Scientist: How does the starting design sit on its target, a dehydrogenase?

Target: MHSPHAKRPGSKPPSPRGIRRACSKELYRTTKRLKLYLPPETLKQGEELYYRKVIGNLIWIHENYSNKKLLCDWWEKDVCSELAELWQVPERQLASAFRDAFGG

Starting binder: MLSRRERRRIRRALREAIRRFEENGNEDIYVEIFRFFLRILQEVKREGDEELFDEAIEAYERLGDLYEEAIRRRRR

In silico complex, binder last:
Amino acid sequence: MHSPHAKRPGSKPPSPRGIRRACSKELYRTTKRLKLYLPPETLKQGEELYYRKVIGNLIWIHENYSNKKLLCDWWEKDVCSELAELWQVPERQLASAFRDAFGG
Amino acid sequence: MLSRRERRRIRRALREAIRRFEENGNEDIYVEIFRFFLRILQEVKREGDEELFDEAIEAYERLGDLYEEAIRRRRR
């Protein structure tokens, strides 16, 4: 199964709801690896932040959909620091958790 | 950085794309408009225009809602 942010070329375009669900699922898997409890409002804020990052880079993500290492490198570079600050989690632990969850 | 004229052009283009889909909600038109919205979102994000980026996201969300409604009506 491919996450919506790594969609195969030529497939039907994703809907905003589909992208949001993928973002929520990816962050859920990441927080499970951290064994992290976040208040629902804080978790939702992280999902919105991630959604905005994905939407703003979706063409590039689509072009690289099968390159898990490159997608995780992007996530670590462009998403992780802001999310770590929002969630009050050490940045390196968060980046490692995401990469472990998605095989990059 | 986007000029005021470029920002107005983008806003108009987003509104007109949504109106075009509202008038004719077929899947081929959705694909065309979706690709246009993604290019706008990427460009506006790259230029750092946060206000216009938020506006473009809202427009994209509205397009998505219209598309999902159109699919539901056709599959009946």

Colleague: The binder's second helix lies against the target's loop at Pro13 and Pro14 and its helical residues Ile55, Leu58 and Ile59. The third helix adds packing and salt bridges to target Arg17, Arg20 and Arg52. All structures and binding effects here are computed, not measured in a laboratory.

Scientist: Binder Phe53 packs against target Arg52 and Gly56. Is Phe53Leu predicted to help or hinder?

Colleague: To hinder. Leucine keeps Arg52 but loses Gly56, suggesting that the broad ring covers this surface better.

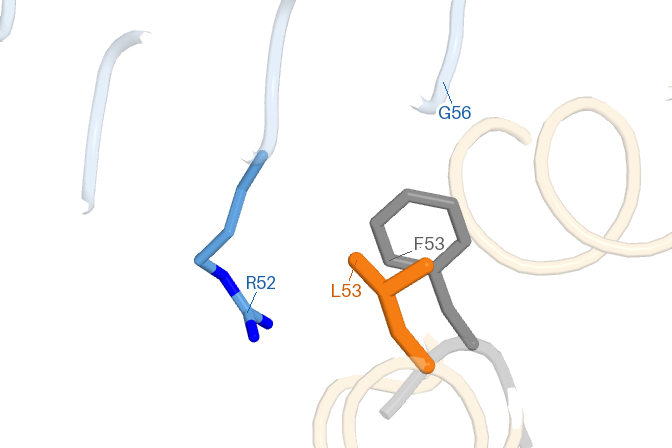
Phe53Leu beside Arg52 and Gly56, with the old side chain gray, the new one orange and target residues blue. Throughout, dashed lines are the polar contacts of just the one model drawn; the text goes by what most predictions agree on, which may be fewer bonds.

Scientist: Binder Glu61 forms a salt bridge with target Arg20 and a hydrogen bond with Tyr51. Does Glu61Ile strengthen or weaken the modelled complex?

Colleague: Weakens it greatly, leaving no reliable placement. Isoleucine can make neither polar interaction, which probably explains it.

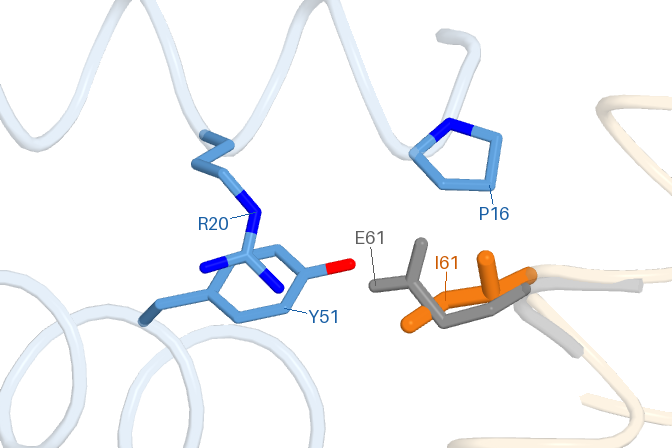
Glu61Ile with target Pro16, Arg20 and Tyr51.

Scientist: Should I expect Glu61Leu, replacing that same glutamate, to boost binding?

Colleague: No, expect a steep decline, again without a dependable pose. A differently shaped hydrocarbon seems no substitute for the carboxylate.

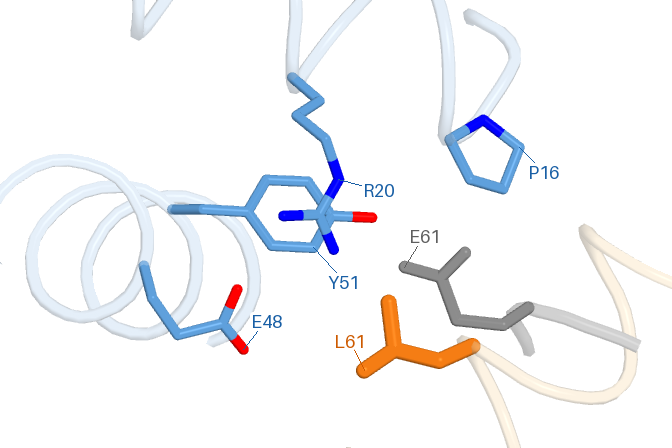
Glu61Leu with target Pro16, Arg20, Glu48 and Tyr51.

Scientist: Binder Glu27 grazes target Lys12, while Glu61 holds Arg20 and Tyr51. Is the Glu27Tyr/Glu61Asp candidate a weaker or stronger partner?

Colleague: Weaker, the prediction says. Tyr27 rests on target Pro13, and Asp61 keeps both polar links. Aspartate's shorter reach might strain them, but neither replacement can be singled out.

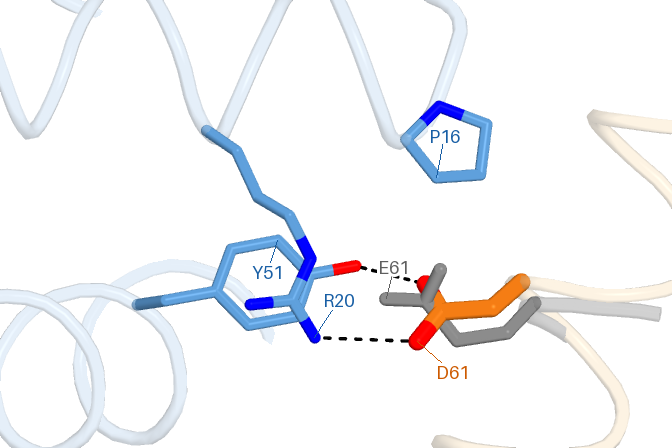
Glu61Asp with target Pro16, Arg20 and Tyr51.

Scientist: What's the predicted outcome of Phe53Ala, removing the ring from target Arg52 and Gly56?

Colleague: A large reduction, with no trustworthy pose. Alanine fares worse than leucine, so side-chain surface probably matters here.

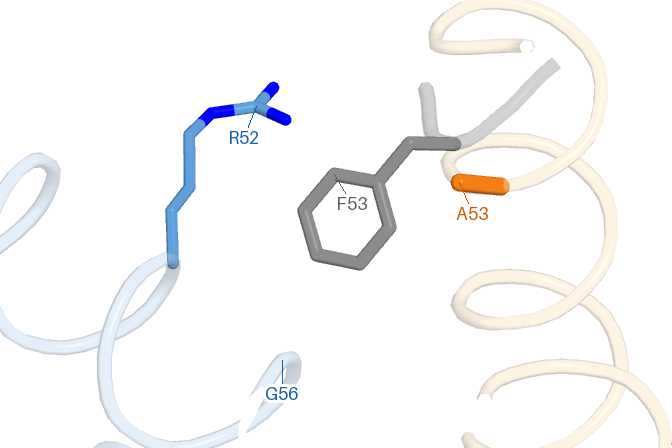
Phe53Ala with target Arg52 and Gly56.

Scientist: Binder Phe34 leans on target Pro13 and Pro14. Which way does Phe34Val shift predicted affinity?

Colleague: Sharply upward, and this becomes the working design. Valine makes no consistent target contact, and binder Glu68 loses its hydrogen bond to Ser15, so the contacts don't explain the gain. Perhaps the ring crowded the loop.

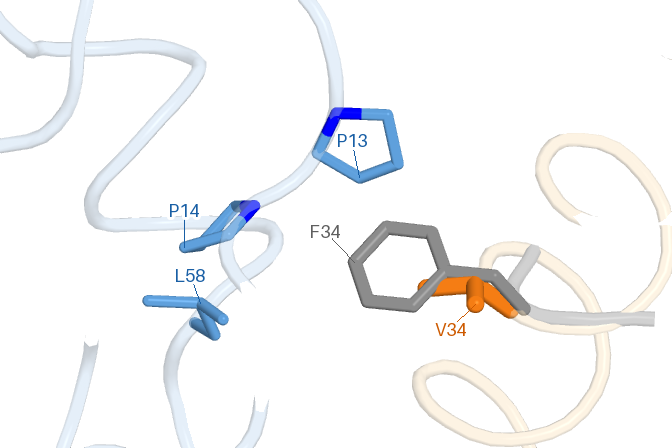
Phe34Val with target Pro13, Pro14 and Leu58.

Scientist: Binder Glu68 pairs with target Arg17. What's your verdict on Glu68Gln for modelled binding?

Colleague: Neither help nor hindrance, so the working design stays. Neutral glutamine only brushes Arg17, suggesting that this salt bridge is dispensable.

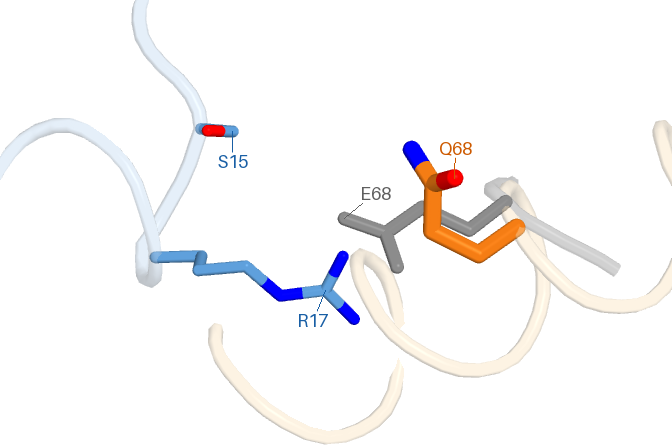
Glu68Gln with target Ser15 and Arg17.

Scientist: Binder Glu27 now has no lasting target contact. Does Glu27Ala strengthen or weaken the predicted complex?

Colleague: It does neither. Alanine also stays clear of the target, so there is presumably little to lose.

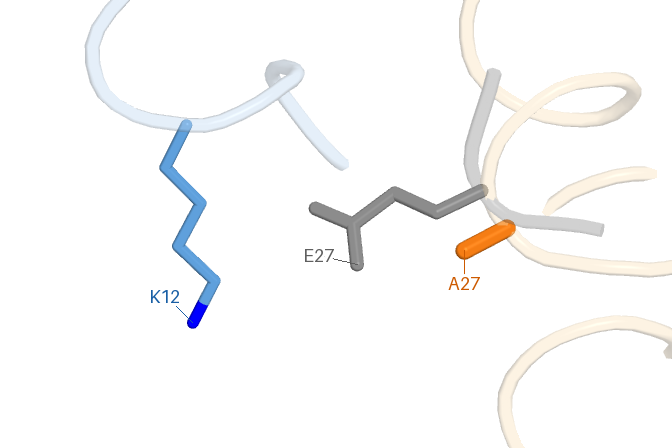
Glu27Ala with target Lys12.

Scientist: Binder Asp54 pairs with target Arg52, and Glu61 contacts Pro16, Arg20 and Tyr51. Should I expect a boost from Asp54Trp/Glu61Arg?

Colleague: No, expect a severe decline, with no credible placement. Both acids are gone, and Arg61 could repel target Arg20, though their separate costs are unknown.

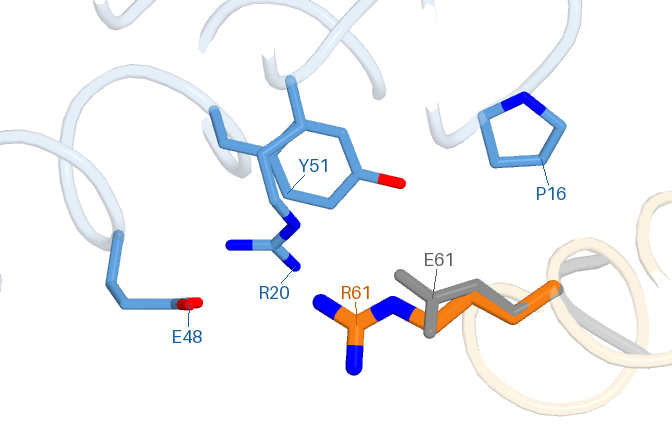
Glu61Arg with target Pro16, Arg20, Glu48 and Tyr51.

Scientist: Binder Ile29 makes no regular target contact, and Val31 touches Pro13. Is Ile29Thr/Val31Ile a weaker or stronger partner?

Colleague: Apparently neither, as modelled. Thr29 stays off the target, Ile31 keeps Pro13, and binder Gln42 picks up Ile59. The interface seems little altered.

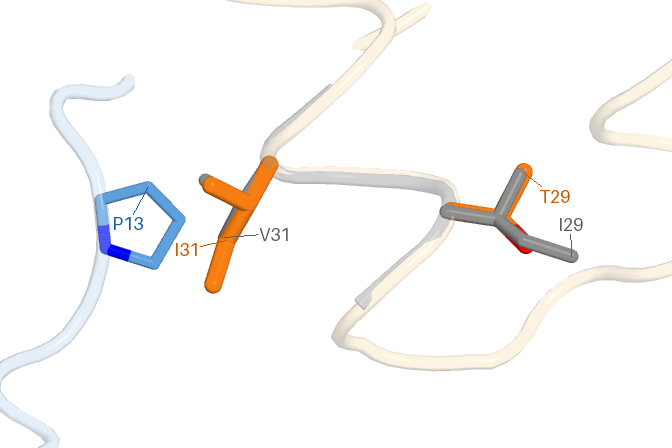
Val31Ile and Ile29Thr with target Pro13.

Scientist: Binder Arg35 has no steady partner on the target. What's the computed outcome of Arg35Trp?

Colleague: An improvement, which joins Val34 in the working design. Tryptophan packs against target Pro13, Ile59 and His62, its wide ring spanning loop and helix. That probably outweighs the losses: binder Leu41 leaves Ile55, and Tyr60 gives up Ile19 and its hydrogen bond to Pro14's backbone.

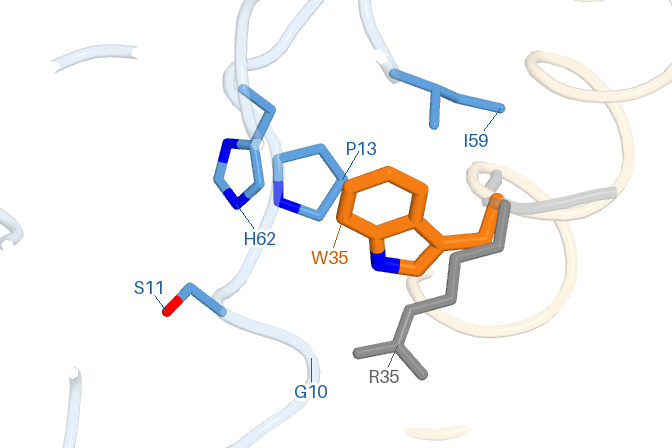
Arg35Trp with target Gly10, Ser11, Pro13, Ile59 and His62.

Scientist: Predict the direction for Trp35Val, replacing the ring that touches those three target residues.

Colleague: Downward; affinity likely drops. Valine holds none of them, although binder Tyr60 recovers its lost contacts. Being hydrophobic seems insufficient without the reach.

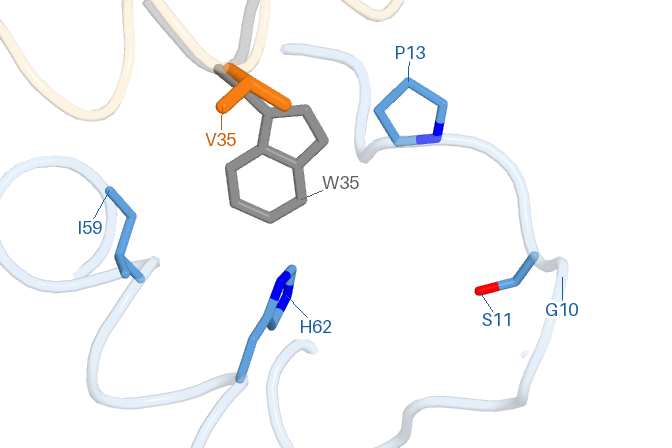
Trp35Val with target Gly10, Ser11, Pro13, Ile59 and His62.

Scientist: In this working design, Glu27 forms a salt bridge with target Lys12. Would Glu27Gln help or hinder?

Colleague: Neither, by prediction. The bridge disappears, while binder Tyr30, Trp35 and Tyr60 gain contacts with the loop prolines, possibly compensating.

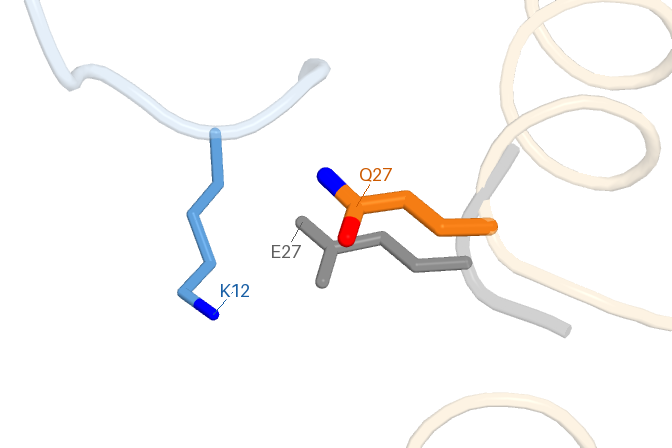
Glu27Gln with target Lys12.

Scientist: Binder Tyr60 packs against target Pro16 and Ile55. Does Tyr60Glu strengthen or weaken the complex?

Colleague: It is predicted to weaken it. Glutamate hardly reaches either residue, and binder Glu61 stops packing on Tyr51. This nonpolar patch probably suits a ring better than a charge.

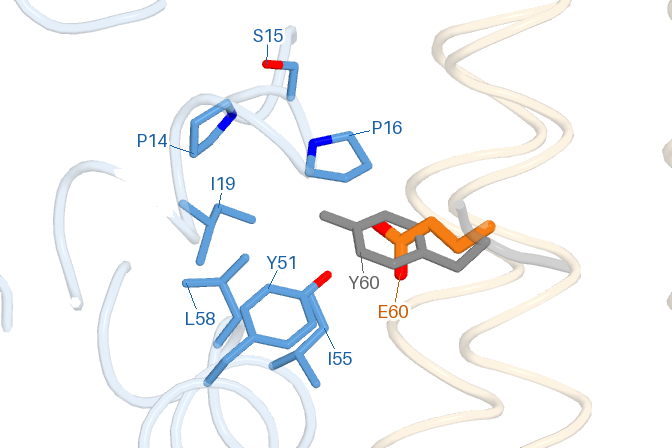
Tyr60Glu with target Pro14, Pro16, Ile19, Tyr51, Ile55 and Leu58.

Scientist: Should I expect a boost from Tyr60Glu/Glu61Pro, changing both that tyrosine and the glutamate holding target Arg20 and Tyr51?

Colleague: No, expect a large decline. Glu60 takes over the salt bridge and hydrogen bond but leaves target Ile55, and Pro61 makes no stable contact. Proline may distort the helix, and recreating those bonds from next door appears insufficient.

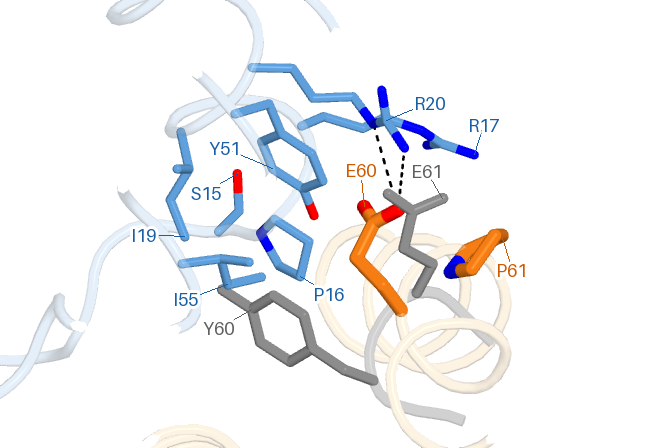
Tyr60Glu and Glu61Pro with target Pro16, Arg20, Tyr51 and Ile55.

Scientist: Is Glu27Asp, shortening the acid paired with target Lys12, a weaker or stronger partner?

Colleague: Neither, the prediction suggests. Aspartate loses the bridge, and binder Val34 and Trp35 shift from target Pro13 to Pro14. The Lys12 pairing seems to contribute little.

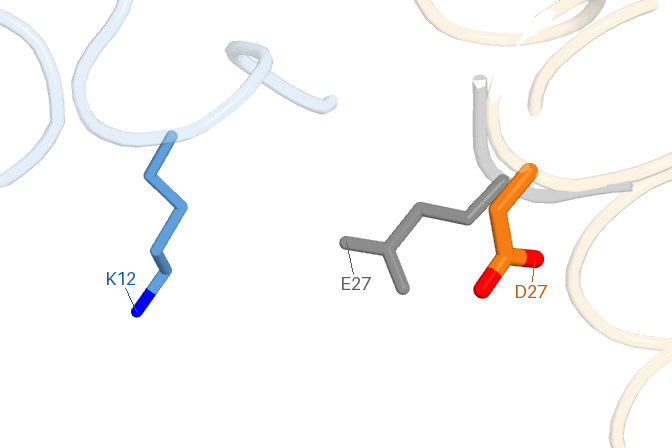
Glu27Asp with target Lys12.

Scientist: Binder Leu38 sits against target Leu58 and Ile59, and Tyr67 skims Lys12. What's the predicted outcome of Leu38Ile/Tyr67Glu?

Colleague: A reduction. Ile38 keeps both partners and adds Pro13, while Glu67 still only skims Lys12. Binder Gln42 gains hydrogen bonds to the target backbone, but Trp35 and Arg39 lose Ile59. Disturbed packing may be responsible, though either replacement could be the cause.

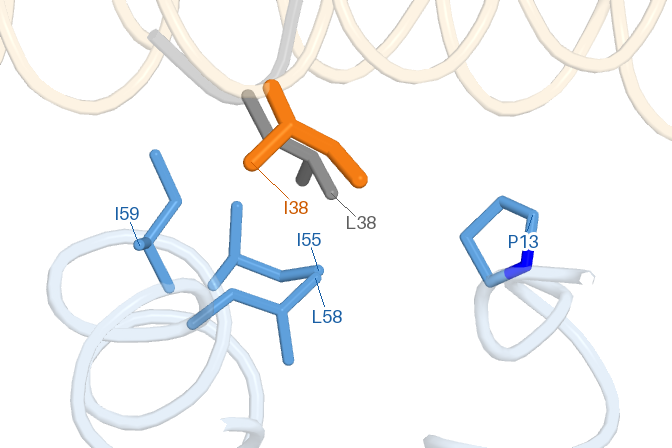
Leu38Ile with target Pro13, Ile55, Leu58 and Ile59.

Scientist: Binder Val31 now touches target Lys12, and Lys45 rests on Gly56, near the similarly charged Lys53. Which way does Val31Ile/Lys45Tyr move affinity?

Colleague: Upward; predicted affinity rises, and both replacements are kept. Ile31 retains Lys12, and Tyr45 packs against Lys53 and Gly56. Binder Leu41 regains Ile55, while Ile57 loses Arg52 and Ile55. Trading charge repulsion for ring packing is a plausible reason, but no candidate isolates it.

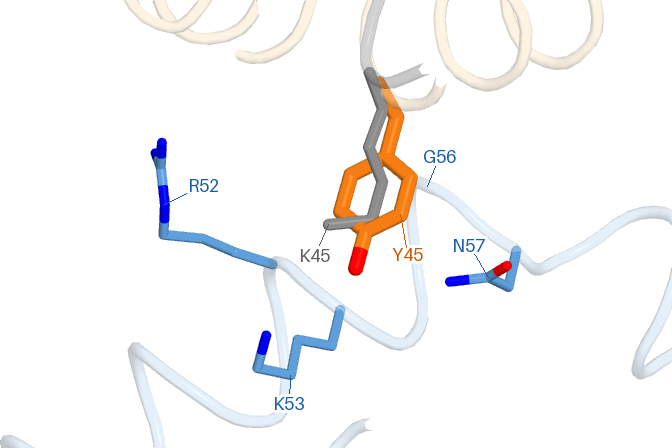
Lys45Tyr with target Arg52, Lys53, Gly56 and Asn57.

Scientist: Which design is best overall?

Colleague: The one carrying Val31Ile/Phe34Val/Arg35Trp/Lys45Tyr. It is predicted to bind far better than the start, with a confidently modelled interface.

Final binder: MLSRRERRRIRRALREAIRRFEENGNEDIYIEIVWFFLRILQEVYREGDEELFDEAIEAYERLGDLYEEAIRRRRR

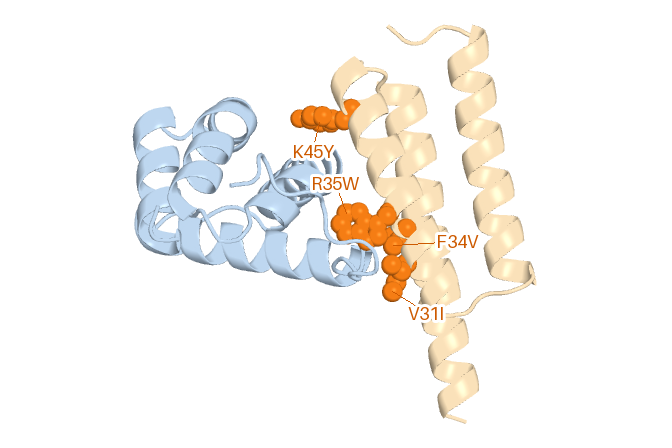
The final complex, with the target pale blue, the binder pale orange and side chains changed from the start as orange spheres.

Scientist: So what does this target want from a binder?

Colleague: The predictions favor aromatic rings at binder position 35, spanning target Pro13, Ile59 and His62; at 53, covering Arg52 and Gly56; and at 60, against Pro16 and Ile55. They favor glutamate at 61 for target Arg20 and Tyr51, and compact valine over phenylalanine at 34.

The best design also has Leu38 against target Leu58 and Ile59, Tyr45 against Lys53, and Asp54 paired with Arg52, although those positions were only varied alongside others. The acids at binder positions 27 and 68 look optional.

The predictions argue against shrinking the rings at 35 or 53, putting an acid at 60, or replacing Glu61 with a hydrophobic residue. Arginine and proline at 61 also look risky, though each came with a second replacement.